We started from an antibody Fv that sat against a polyketide cyclase from the Bacteroidota/Chlorobiota group, making most of its contacts through the second heavy-chain CDR loop.

The target sequence: MNKSIKTEIIINASKEKVWNILTDFHNYPTWNPFIISIEGKLGKGEKLRNTLLSAGKKFVFKPAILSVVSYQYFDWLGRLFIPGIFDGHNSFEIDELSSYQVRLLHSEHFSGILSTYILKKIGNDTRNNFVSMNQAVKALAENKN

The starting design: VH: DVQLQESGPSLVKPSQTLSLTCSVTGDDVDNVLLSWIRKFPGNRLEYMGYVYGDILEIYNPSLKSRISITRDTSKNQYYLDLNSVTTEDTATYYCANMETGYWGQGTLVTVSA VL: DIVLTQSPATLSVTPGNSVSLSCRASQSVGSFLHWYQQKSHESPRLLIKAASTRASGIPSRFSGSGSGTDFTLSINSVETEDFGMYFCQQIGTVHPTFGGGTKLEIK

This is the structural model for those sequences.
């Protein structure tokens, strides 16, 4: 089982608009088909409580933000339970192609004692959820909703 | 903040199914890494299984097809079913939050004719 | 399954003295080992998580050490309230297991 998911999408919008969508955690329930809520604040070391929806089932994931570079990048290291059981390093990177177009890179690497077991059950769905989320960001950023 | 409390019968006859309830307060059942653990006479502890939402369901191999752990999200409860019990299943049964290490008070179940 | 062997099975101590309890795993569990205390008619209480981290509210006289296969719970200056059973638990594999316990009793 590949423990890394790497996706990308071209979005015809400014980096500021894409950044604001990704970092407005309060509004995630209104647009995000995968991360249906985030409780917490954007900032290095801030702890979040993320609720994920996959195949009609909910999961709670509790990451800590590792870094924030405004309009460019943020990542988190999350854990489902205690550290070392099921951990995920998730990143969002906005690669500015022009003032009106970006490439969004959305990646995660999973590790921990239960990672192989959990990914065997949810791995393919998780990749599809990343793709669906990227498409939702694109649609929202390009004003298609 | 999460509280756990076991309930169910104190006496079960051999060959029947032992059914216990773990009531959860302070968080949704889907957010709790829930385990069932039993303590035999003589102070031996045994993990029976643990679950988390629909993504984890791991049972002790020694209990194999006899055990199931299910939940009811509307009642915020977990359930333990142990089929075909014998007197060797007499124990105190606990539900516990595997993440925090907090255990319920436990409930003694005696399997006897 | 990983077998946890606790020694000694029974440890008699005079209050005020210090003791060490041993837990040995049949194969490495990294640092994924917890220590519990259980007094008569009570539920187990988490003392030490992840080999060496004291749980909230646990007195500083309790400490844990070790990694891999050999782990120790130390109790400095045992108090009368400390008598009871002590269990180690590993969660370093998919199937958690417990040790057989050490009974700490008054000498």
């Amino acid at each position: 089982m590949n423990k890394s998911i790497k996706t990308e999408i071209i979005i015809n919008a400014s980096k500021e608009k894409v950044w604001n969508i990704l970092t407005d955690f309060h509004n995630y329930p209104t647009w995000n088909p995968f991360i249906i809520s985030i409780e917490g604040k954007l900032g290095k070391g801030e702890k979040l409580r993320n609720t994920l929806l996959s195949a009609g089932k909910k999961f709670v994931f509790k990451p800590a933000i590792l870094s924030v570079v405004s309009y460019q990048y943020f990542d988190w290291l999350g854990r489902l339970f205690i550290p070392g059981i099921f951990d995920g390093h998730n990143s969002f990177e906005i690669d500015e192609l022009s003032s009106y177009q970006v490439r969004l890179l959305h990646s995660e690497h999973f590790s921990g004692i239960l990672s192989t077991y959990i990914l065997k059950k949810i791995g393919n769905d998780t990749r599809n959820n990343f793709v669906s989320m990227n498409q939702a960001v694109k649609a929202l950023a390009e004003n298609k909703n | 903040d999460v509280q756990l409390q076991e309930s169910g019968p104190s006496l079960v006859k051999p060959s029947q199914t032992l059914s216990l309830t773990c009531s959860v307060t302070g968080d949704d059942v889907d957010n709790v890494l829930l385990s069932w653990i039993r303590k035999f006479p003589g102070n031996r502890l045994e993990y029976m299984g643990y679950v988390y939402g629909d993504i984890l369901e791991i049972y002790n191999p020694s209990l194999k097809s006899r055990i199931s752990i299910t939940r009811d999200t509307s009642k915020n409860q977990y359930y333990l079913d142990l089929n075909s019990v014998t007197t060797e299943d007499t124990a105190t049964y606990y539900c516990a939050n595997m993440e925090t290490g907090y255990w319920g008070q436990g409930t003694l179940v005696t399997v006897s004719a | 399954d990983i077998v946890l062997t606790q020694s000694p099975a029974t440890l008699s101590v005079t209050p005020g003295n210090s003791v060490s309890l041993s837990c040995r795993a049949s194969q490495s569990v990294g640092s994924f080992l917890h220590w519990y205390q259980q007094k008569s008619h009570e539920s187990p209480r988490l003392l030490i998580k992840a080999a060496s981290t004291r749980a909230s509210g646990i007195p500083s006289r309790f400490s844990g050490s070790g990694s891999g296969t050999d782990f120790t719970l130390s109790i400095n200056s045992v108090e009368t309230e400390d008598f009871g059973m002590y269990f180690c638990q590993q969660i370093g594999t998919v199937h958690p297991t417990f040790g057989g316990g050490t009974k700490l009793e008054i000498k």

Binder residues carry the prefix H: or L: and are numbered sequentially along each chain, not by an antibody scheme. Residues without a prefix are the target's. Every structure and binding outcome here was predicted by a computer model, and none was measured.

The target offered a largely hydrophobic surface. Its loop residue Phe81 lay against H:Leu33, H:Tyr52, H:Leu56 and H:Glu99, while CDR-H2 also reached Tyr117, Ile118 and Ile122 on a helix. From the light chain, L:Phe32 touched Gly84 and Ile113, and L:Val94 touched Leu114.

Trial 1 was H:I55L/H:E57M, in CDR-H2. H:Ile55 had rested on Ile122, and H:Glu57 had made a backbone hydrogen bond to Tyr117. Carrying these changes, the binder formed a predicted interaction that about matched the starting one, so we kept the original. The leucine added Ile118, and H:Asp54 gained a backbone hydrogen bond to Lys121, to no clear benefit. The methionine preserved the bond to Tyr117, as a main-chain contact would allow.

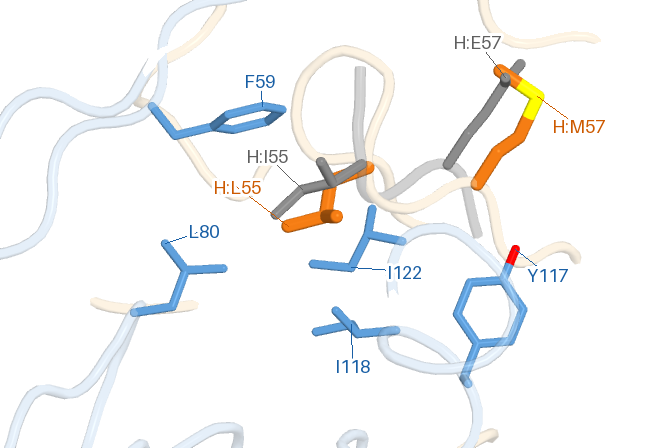
H:I55L/H:E57M near Tyr117, Ile118 and Ile122, with old side chains in gray, new ones in orange and target residues in blue. Each close-up shows one of several predicted models, with close polar atoms joined by dashes; a bond that most other predictions lack is treated as absent in the text.

Trial 2, H:E99Y, replaced the CDR-H3 glutamate that lay against Phe81. Predicted binding was better, and this became the best design so far. The tyrosine touched Phe81, Ile82 and Ile85, and L:Phe32 picked up Ile82. An aromatic ring probably suited this greasy loop better than a carboxylate, which is costly to take out of water.

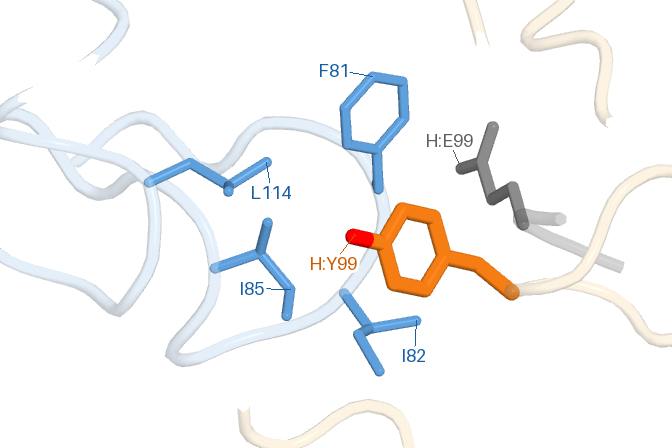
H:E99Y beside Phe81, Ile82 and Ile85, with the old binder laid onto the new pose.

Trial 3 was L:F32N, in CDR-L1, where the phenylalanine now covered Ile82, Gly84, Ile85 and Ile113. Predicted affinity fell sharply, and the change was dropped. The asparagine held no lasting contact with the target, presumably being too small and polar to cover that patch.

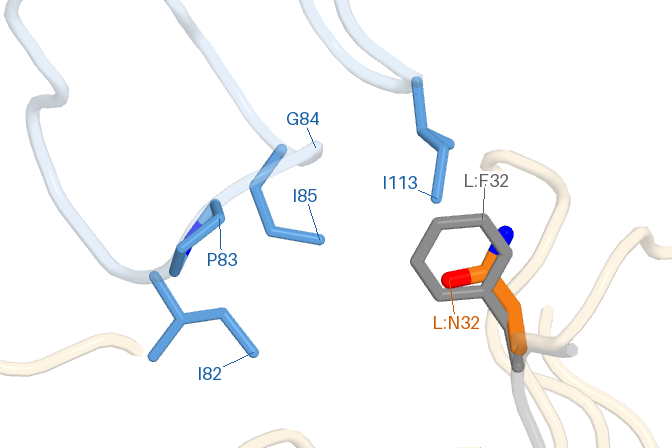
L:F32N near Ile82, Gly84, Ile85 and Ile113.

Trial 4 combined H:I58M/L:G92Y. H:Ile58 had leaned on Tyr117, while L:Gly92, in CDR-L3, only grazed Ile113. The modelled interaction was far weaker than that of the best design so far, and we kept neither change. The model could not place this binder reliably, so there were no new contacts to read. A bulky tyrosine might have crowded the interface, or a flexible methionine might have supported Tyr117 less well.

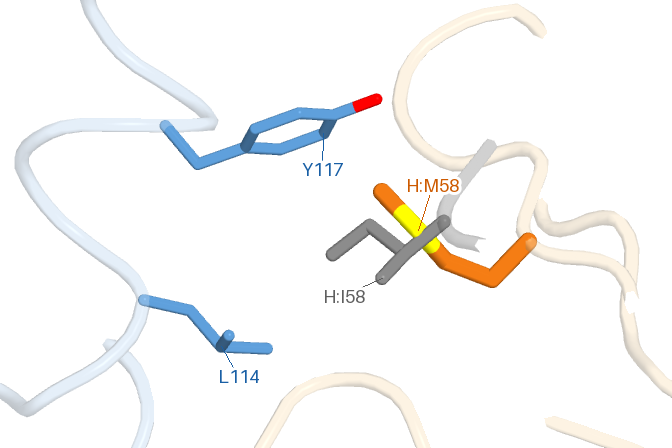
The H:I58M change near Leu114 and Tyr117.

Trial 5 was H:L33V/H:L56I. H:Leu33, in CDR-H1, had touched Phe81, and H:Leu56 had touched Phe81, Leu114, Tyr117 and Ile118. Binding was predicted to improve, and both changes were carried forward. The valine still met Phe81, while the isoleucine kept just Phe81 and Ile118, so added contacts did not explain the gain. These beta-branched side chains may have fitted more snugly around Phe81, though neither could be credited alone.

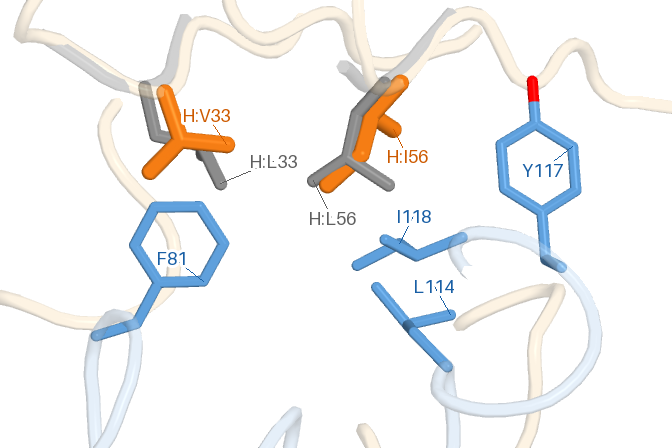
H:L33V/H:L56I around Phe81, Leu114, Tyr117 and Ile118.

Trial 6, H:I56L/H:Y99D, restored the leucine where isoleucine touched Phe81 and Ile118, and replaced the tyrosine lying on Phe81, Ile82 and Ile85. Expected affinity dropped steeply, and the variant was set aside. The leucine met Leu114, Tyr117 and Ile118 but missed Phe81. The aspartate touched Phe81 and hydrogen-bonded to its backbone, but reached neither isoleucine. H:Tyr52 also left Phe81, as new contacts formed with Val60 and Leu80. Those additions apparently could not make up for the thinner hydrophobic cover on the loop.

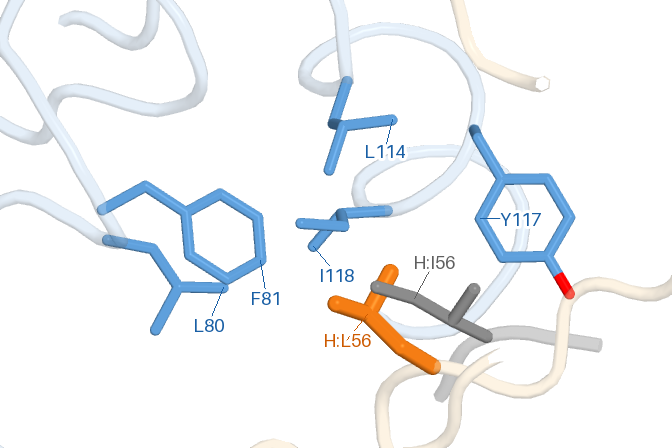
The H:I56L change near Phe81, Leu114, Tyr117 and Ile118.

Trial 7 paired H:I58M/H:Y99S, altering the isoleucine on Tyr117 and the tyrosine on the Phe81 loop. The computed interaction was much weaker, so the best design so far stood. No dependable pose emerged. Losing the aromatic ring was a plausible cause, but the methionine had also been present in trial 4, and its share remained unknown.

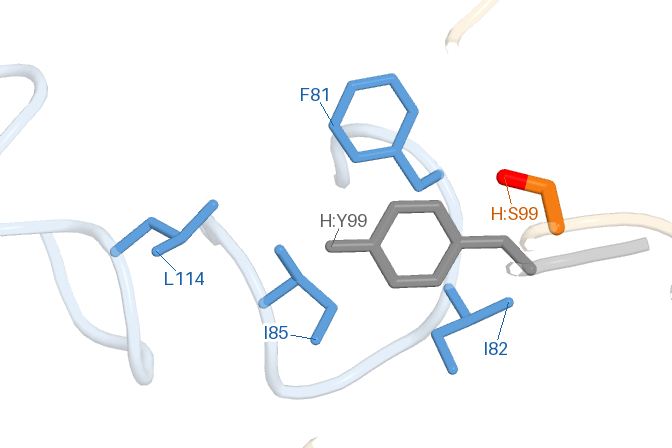
The H:Y99S change near Phe81, Ile82 and Ile85, with the variant laid onto the earlier design's pose.

Trial 8 was H:V33R/H:Y52S. The valine had touched Phe81, and the tyrosine both Leu80 and Phe81. Predicted binding was far worse, and the pair was discarded. Again the binder's position was uncertain. Putting a long, charged side chain beside Phe81 while removing a neighbouring ring probably spoiled its nonpolar surroundings.

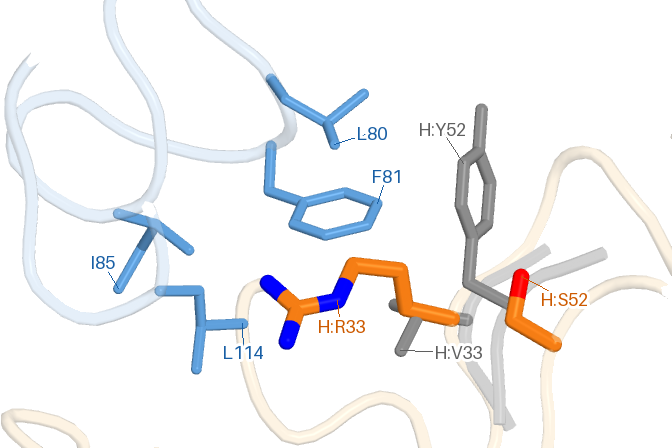
H:V33R/H:Y52S near Leu80 and Phe81, with the variant laid onto the earlier design's pose.

Trial 9 brought H:D54W/H:I55L. By then H:Asp54 formed a salt bridge with Lys57, and H:Ile55 lay against Phe59 and Ile118. Predicted affinity rose, making this the best design so far. The tryptophan gave up the salt bridge, but lay against Lys57 and Ile122 and hydrogen-bonded to the backbone of Lys58. The leucine added Ile122, and both residues made backbone hydrogen bonds to Lys121. Spanning the target's strand and helix was probably worth more than the ion pair. H:I55L had brought no clear gain as part of trial 1, which pointed toward the tryptophan without isolating it.

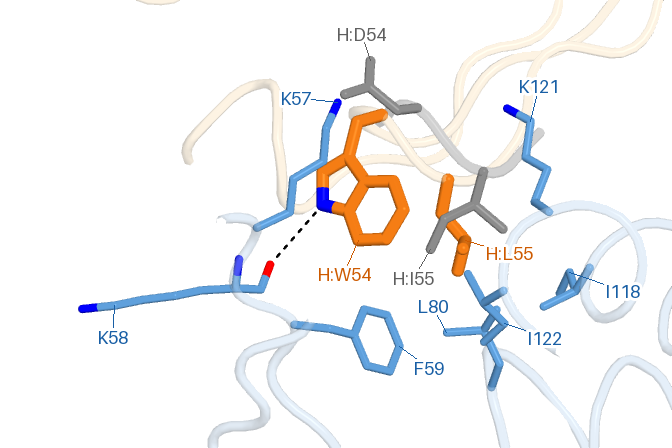
H:D54W/H:I55L among Lys57, Lys58, Phe59, Ile118, Lys121 and Ile122.

Trial 10, H:Y99S/L:F32W, changed two rings that shared Ile82 and Ile85. The tyrosine had also touched Phe81, and the phenylalanine Gly84 and Ile113. This binder's modelled interaction was far weaker, and we did not keep it. The serine scarcely reached Phe81 and Ile82, the tryptophan lay on Pro83, Gly84 and Ile113, and H:Tyr52 lost Phe81. Neither new residue gripped Ile82 or Ile85, which likely mattered, although the tryptophan was never tested alone.

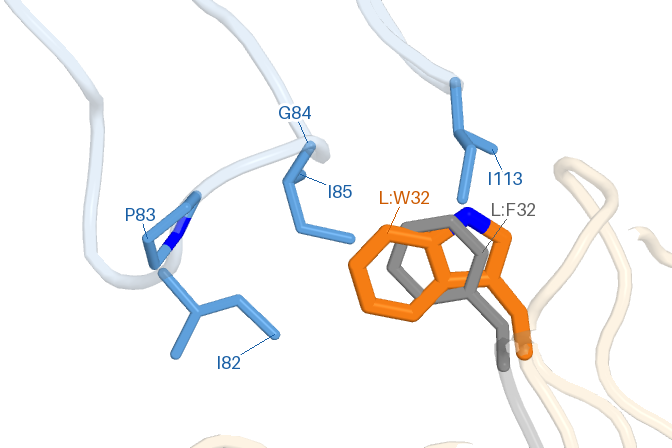
The L:F32W change near Ile82, Pro83, Gly84, Ile85 and Ile113.

Trial 11 was H:I56W, at the isoleucine then nestled among Phe81, Tyr117 and Ile118. Binding was computed to be much worse, so isoleucine stayed. The tryptophan kept those neighbours and added Leu80 and Leu114, and H:Trp54 gained Phe59, but H:Tyr99 lost Ile82. The large ring may have wedged the surfaces out of their best fit, even as it touched more residues.

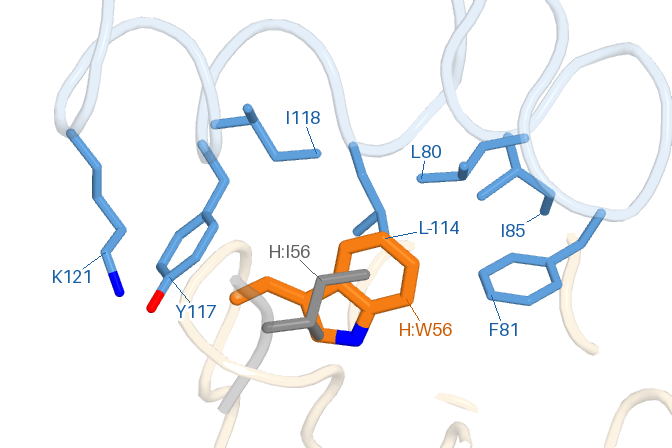
H:I56W among Leu80, Phe81, Leu114, Tyr117 and Ile118.

Trial 12 tried H:Y52H/H:I58L. The tyrosine had spanned Phe59, Leu80 and Phe81, and the isoleucine had rested on Tyr117. Predicted affinity went down, and both changes were dropped. The leucine still met Tyr117, but the histidine retained only Phe81. Its smaller, more polar ring was the likelier cause, though the leucine may have contributed.

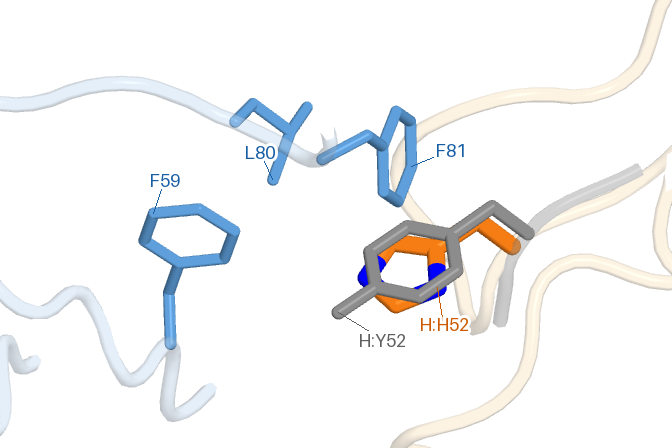
The H:Y52H change near Phe59, Leu80 and Phe81.

Trial 13 was H:E57S/L:G92T, at the glutamate bonded through its backbone to Tyr117 and the glycine at the fringe of Ile113. The predicted interaction was weaker than that of the best design so far, which we retained. Both new residues behaved much like the old ones, but L:Phe32 lost Ile82. A side chain in place of the glycine may have nudged the light chain, though the contacts did not identify the cause.

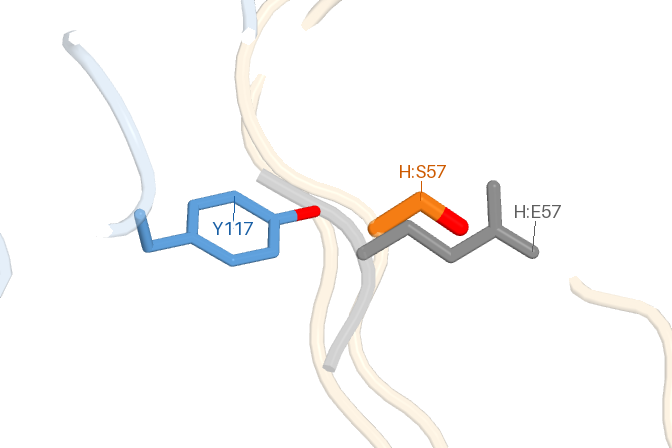
The H:E57S change beside Tyr117.

Trial 14, L:T93V, altered a CDR-L3 threonine that only brushed Ile113. Modelled binding was on par with the best design so far, and the threonine stayed. The valine was just as peripheral, so exchanging a hydroxyl for a methyl probably buried little extra surface.

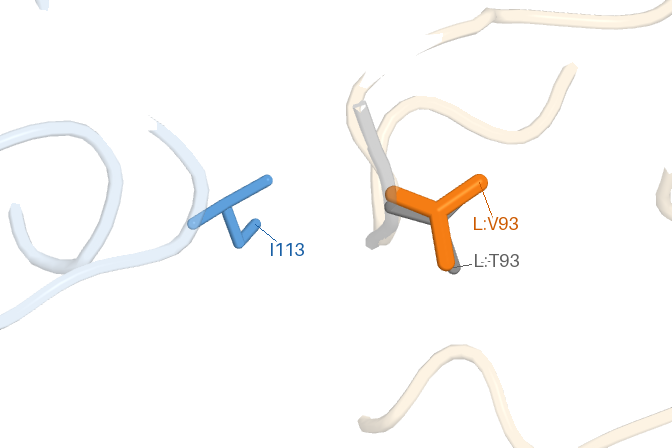
L:T93V beside Ile113.

Trial 15, H:E57K, reversed the charge of the residue hydrogen-bonded to Tyr117. Expected affinity stayed about the same, and we kept the glutamate. The lysine made the same backbone bond, suggesting that side-chain charge mattered little here.

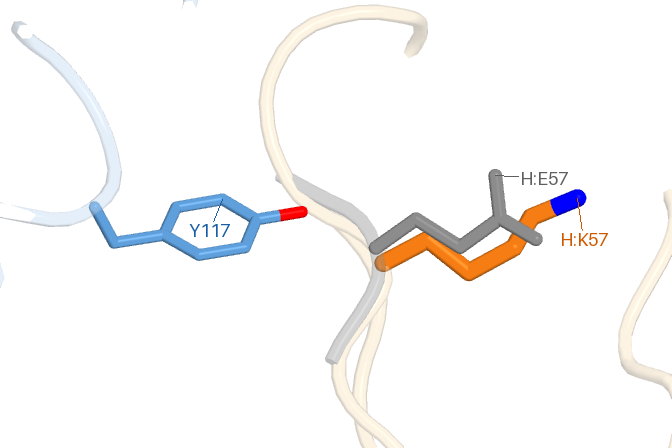
H:E57K beside Tyr117.

The best design overall was therefore the one from trial 9, carrying H:L33V/H:D54W/H:I55L/H:L56I/H:E99Y. It was predicted to bind far better than the starting design, and its interface was modelled with confidence.

The final sequence: VH: DVQLQESGPSLVKPSQTLSLTCSVTGDDVDNVVLSWIRKFPGNRLEYMGYVYGWLIEIYNPSLKSRISITRDTSKNQYYLDLNSVTTEDTATYYCANMYTGYWGQGTLVTVSA VL: DIVLTQSPATLSVTPGNSVSLSCRASQSVGSFLHWYQQKSHESPRLLIKAASTRASGIPSRFSGSGSGTDFTLSINSVETEDFGMYFCQQIGTVHPTFGGGTKLEIK

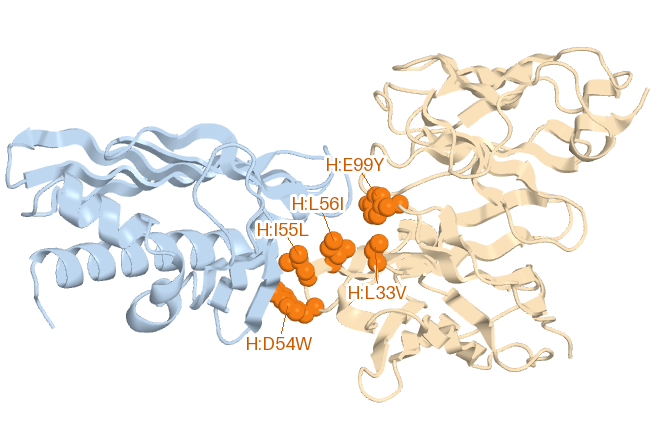
The whole final complex, with the target in pale blue, the binder in pale orange and side chains that differ from the start as orange spheres.

So what did this target want from a binder? The predictions favored well-fitted hydrophobic cover over the loop from Phe81 to Ile85, with aromatic rings at H:Tyr99, L:Phe32 and H:Tyr52 and compact, branched side chains at H:Val33 and H:Ile56. They favored the pairing of H:Trp54 and H:Leu55 to link the Lys57 strand to the helix at Lys121 and Ile122. H:Ile58 on Tyr117 and L:Val94 on Leu114 completed the surface, although the first was never changed alone and the second never changed at all. H:Glu57 seemed to contribute mainly its backbone, and position L:93 accepted threonine or valine.

The predictions argued against small polar or charged replacements around the Phe81 loop, and against oversizing position H:56. Both variants that replaced L:Gly92 also fared worse, though each carried another change. Touching more of the target was no guarantee of better predicted binding, especially when it disturbed the rings already lying on Phe81 and Ile82.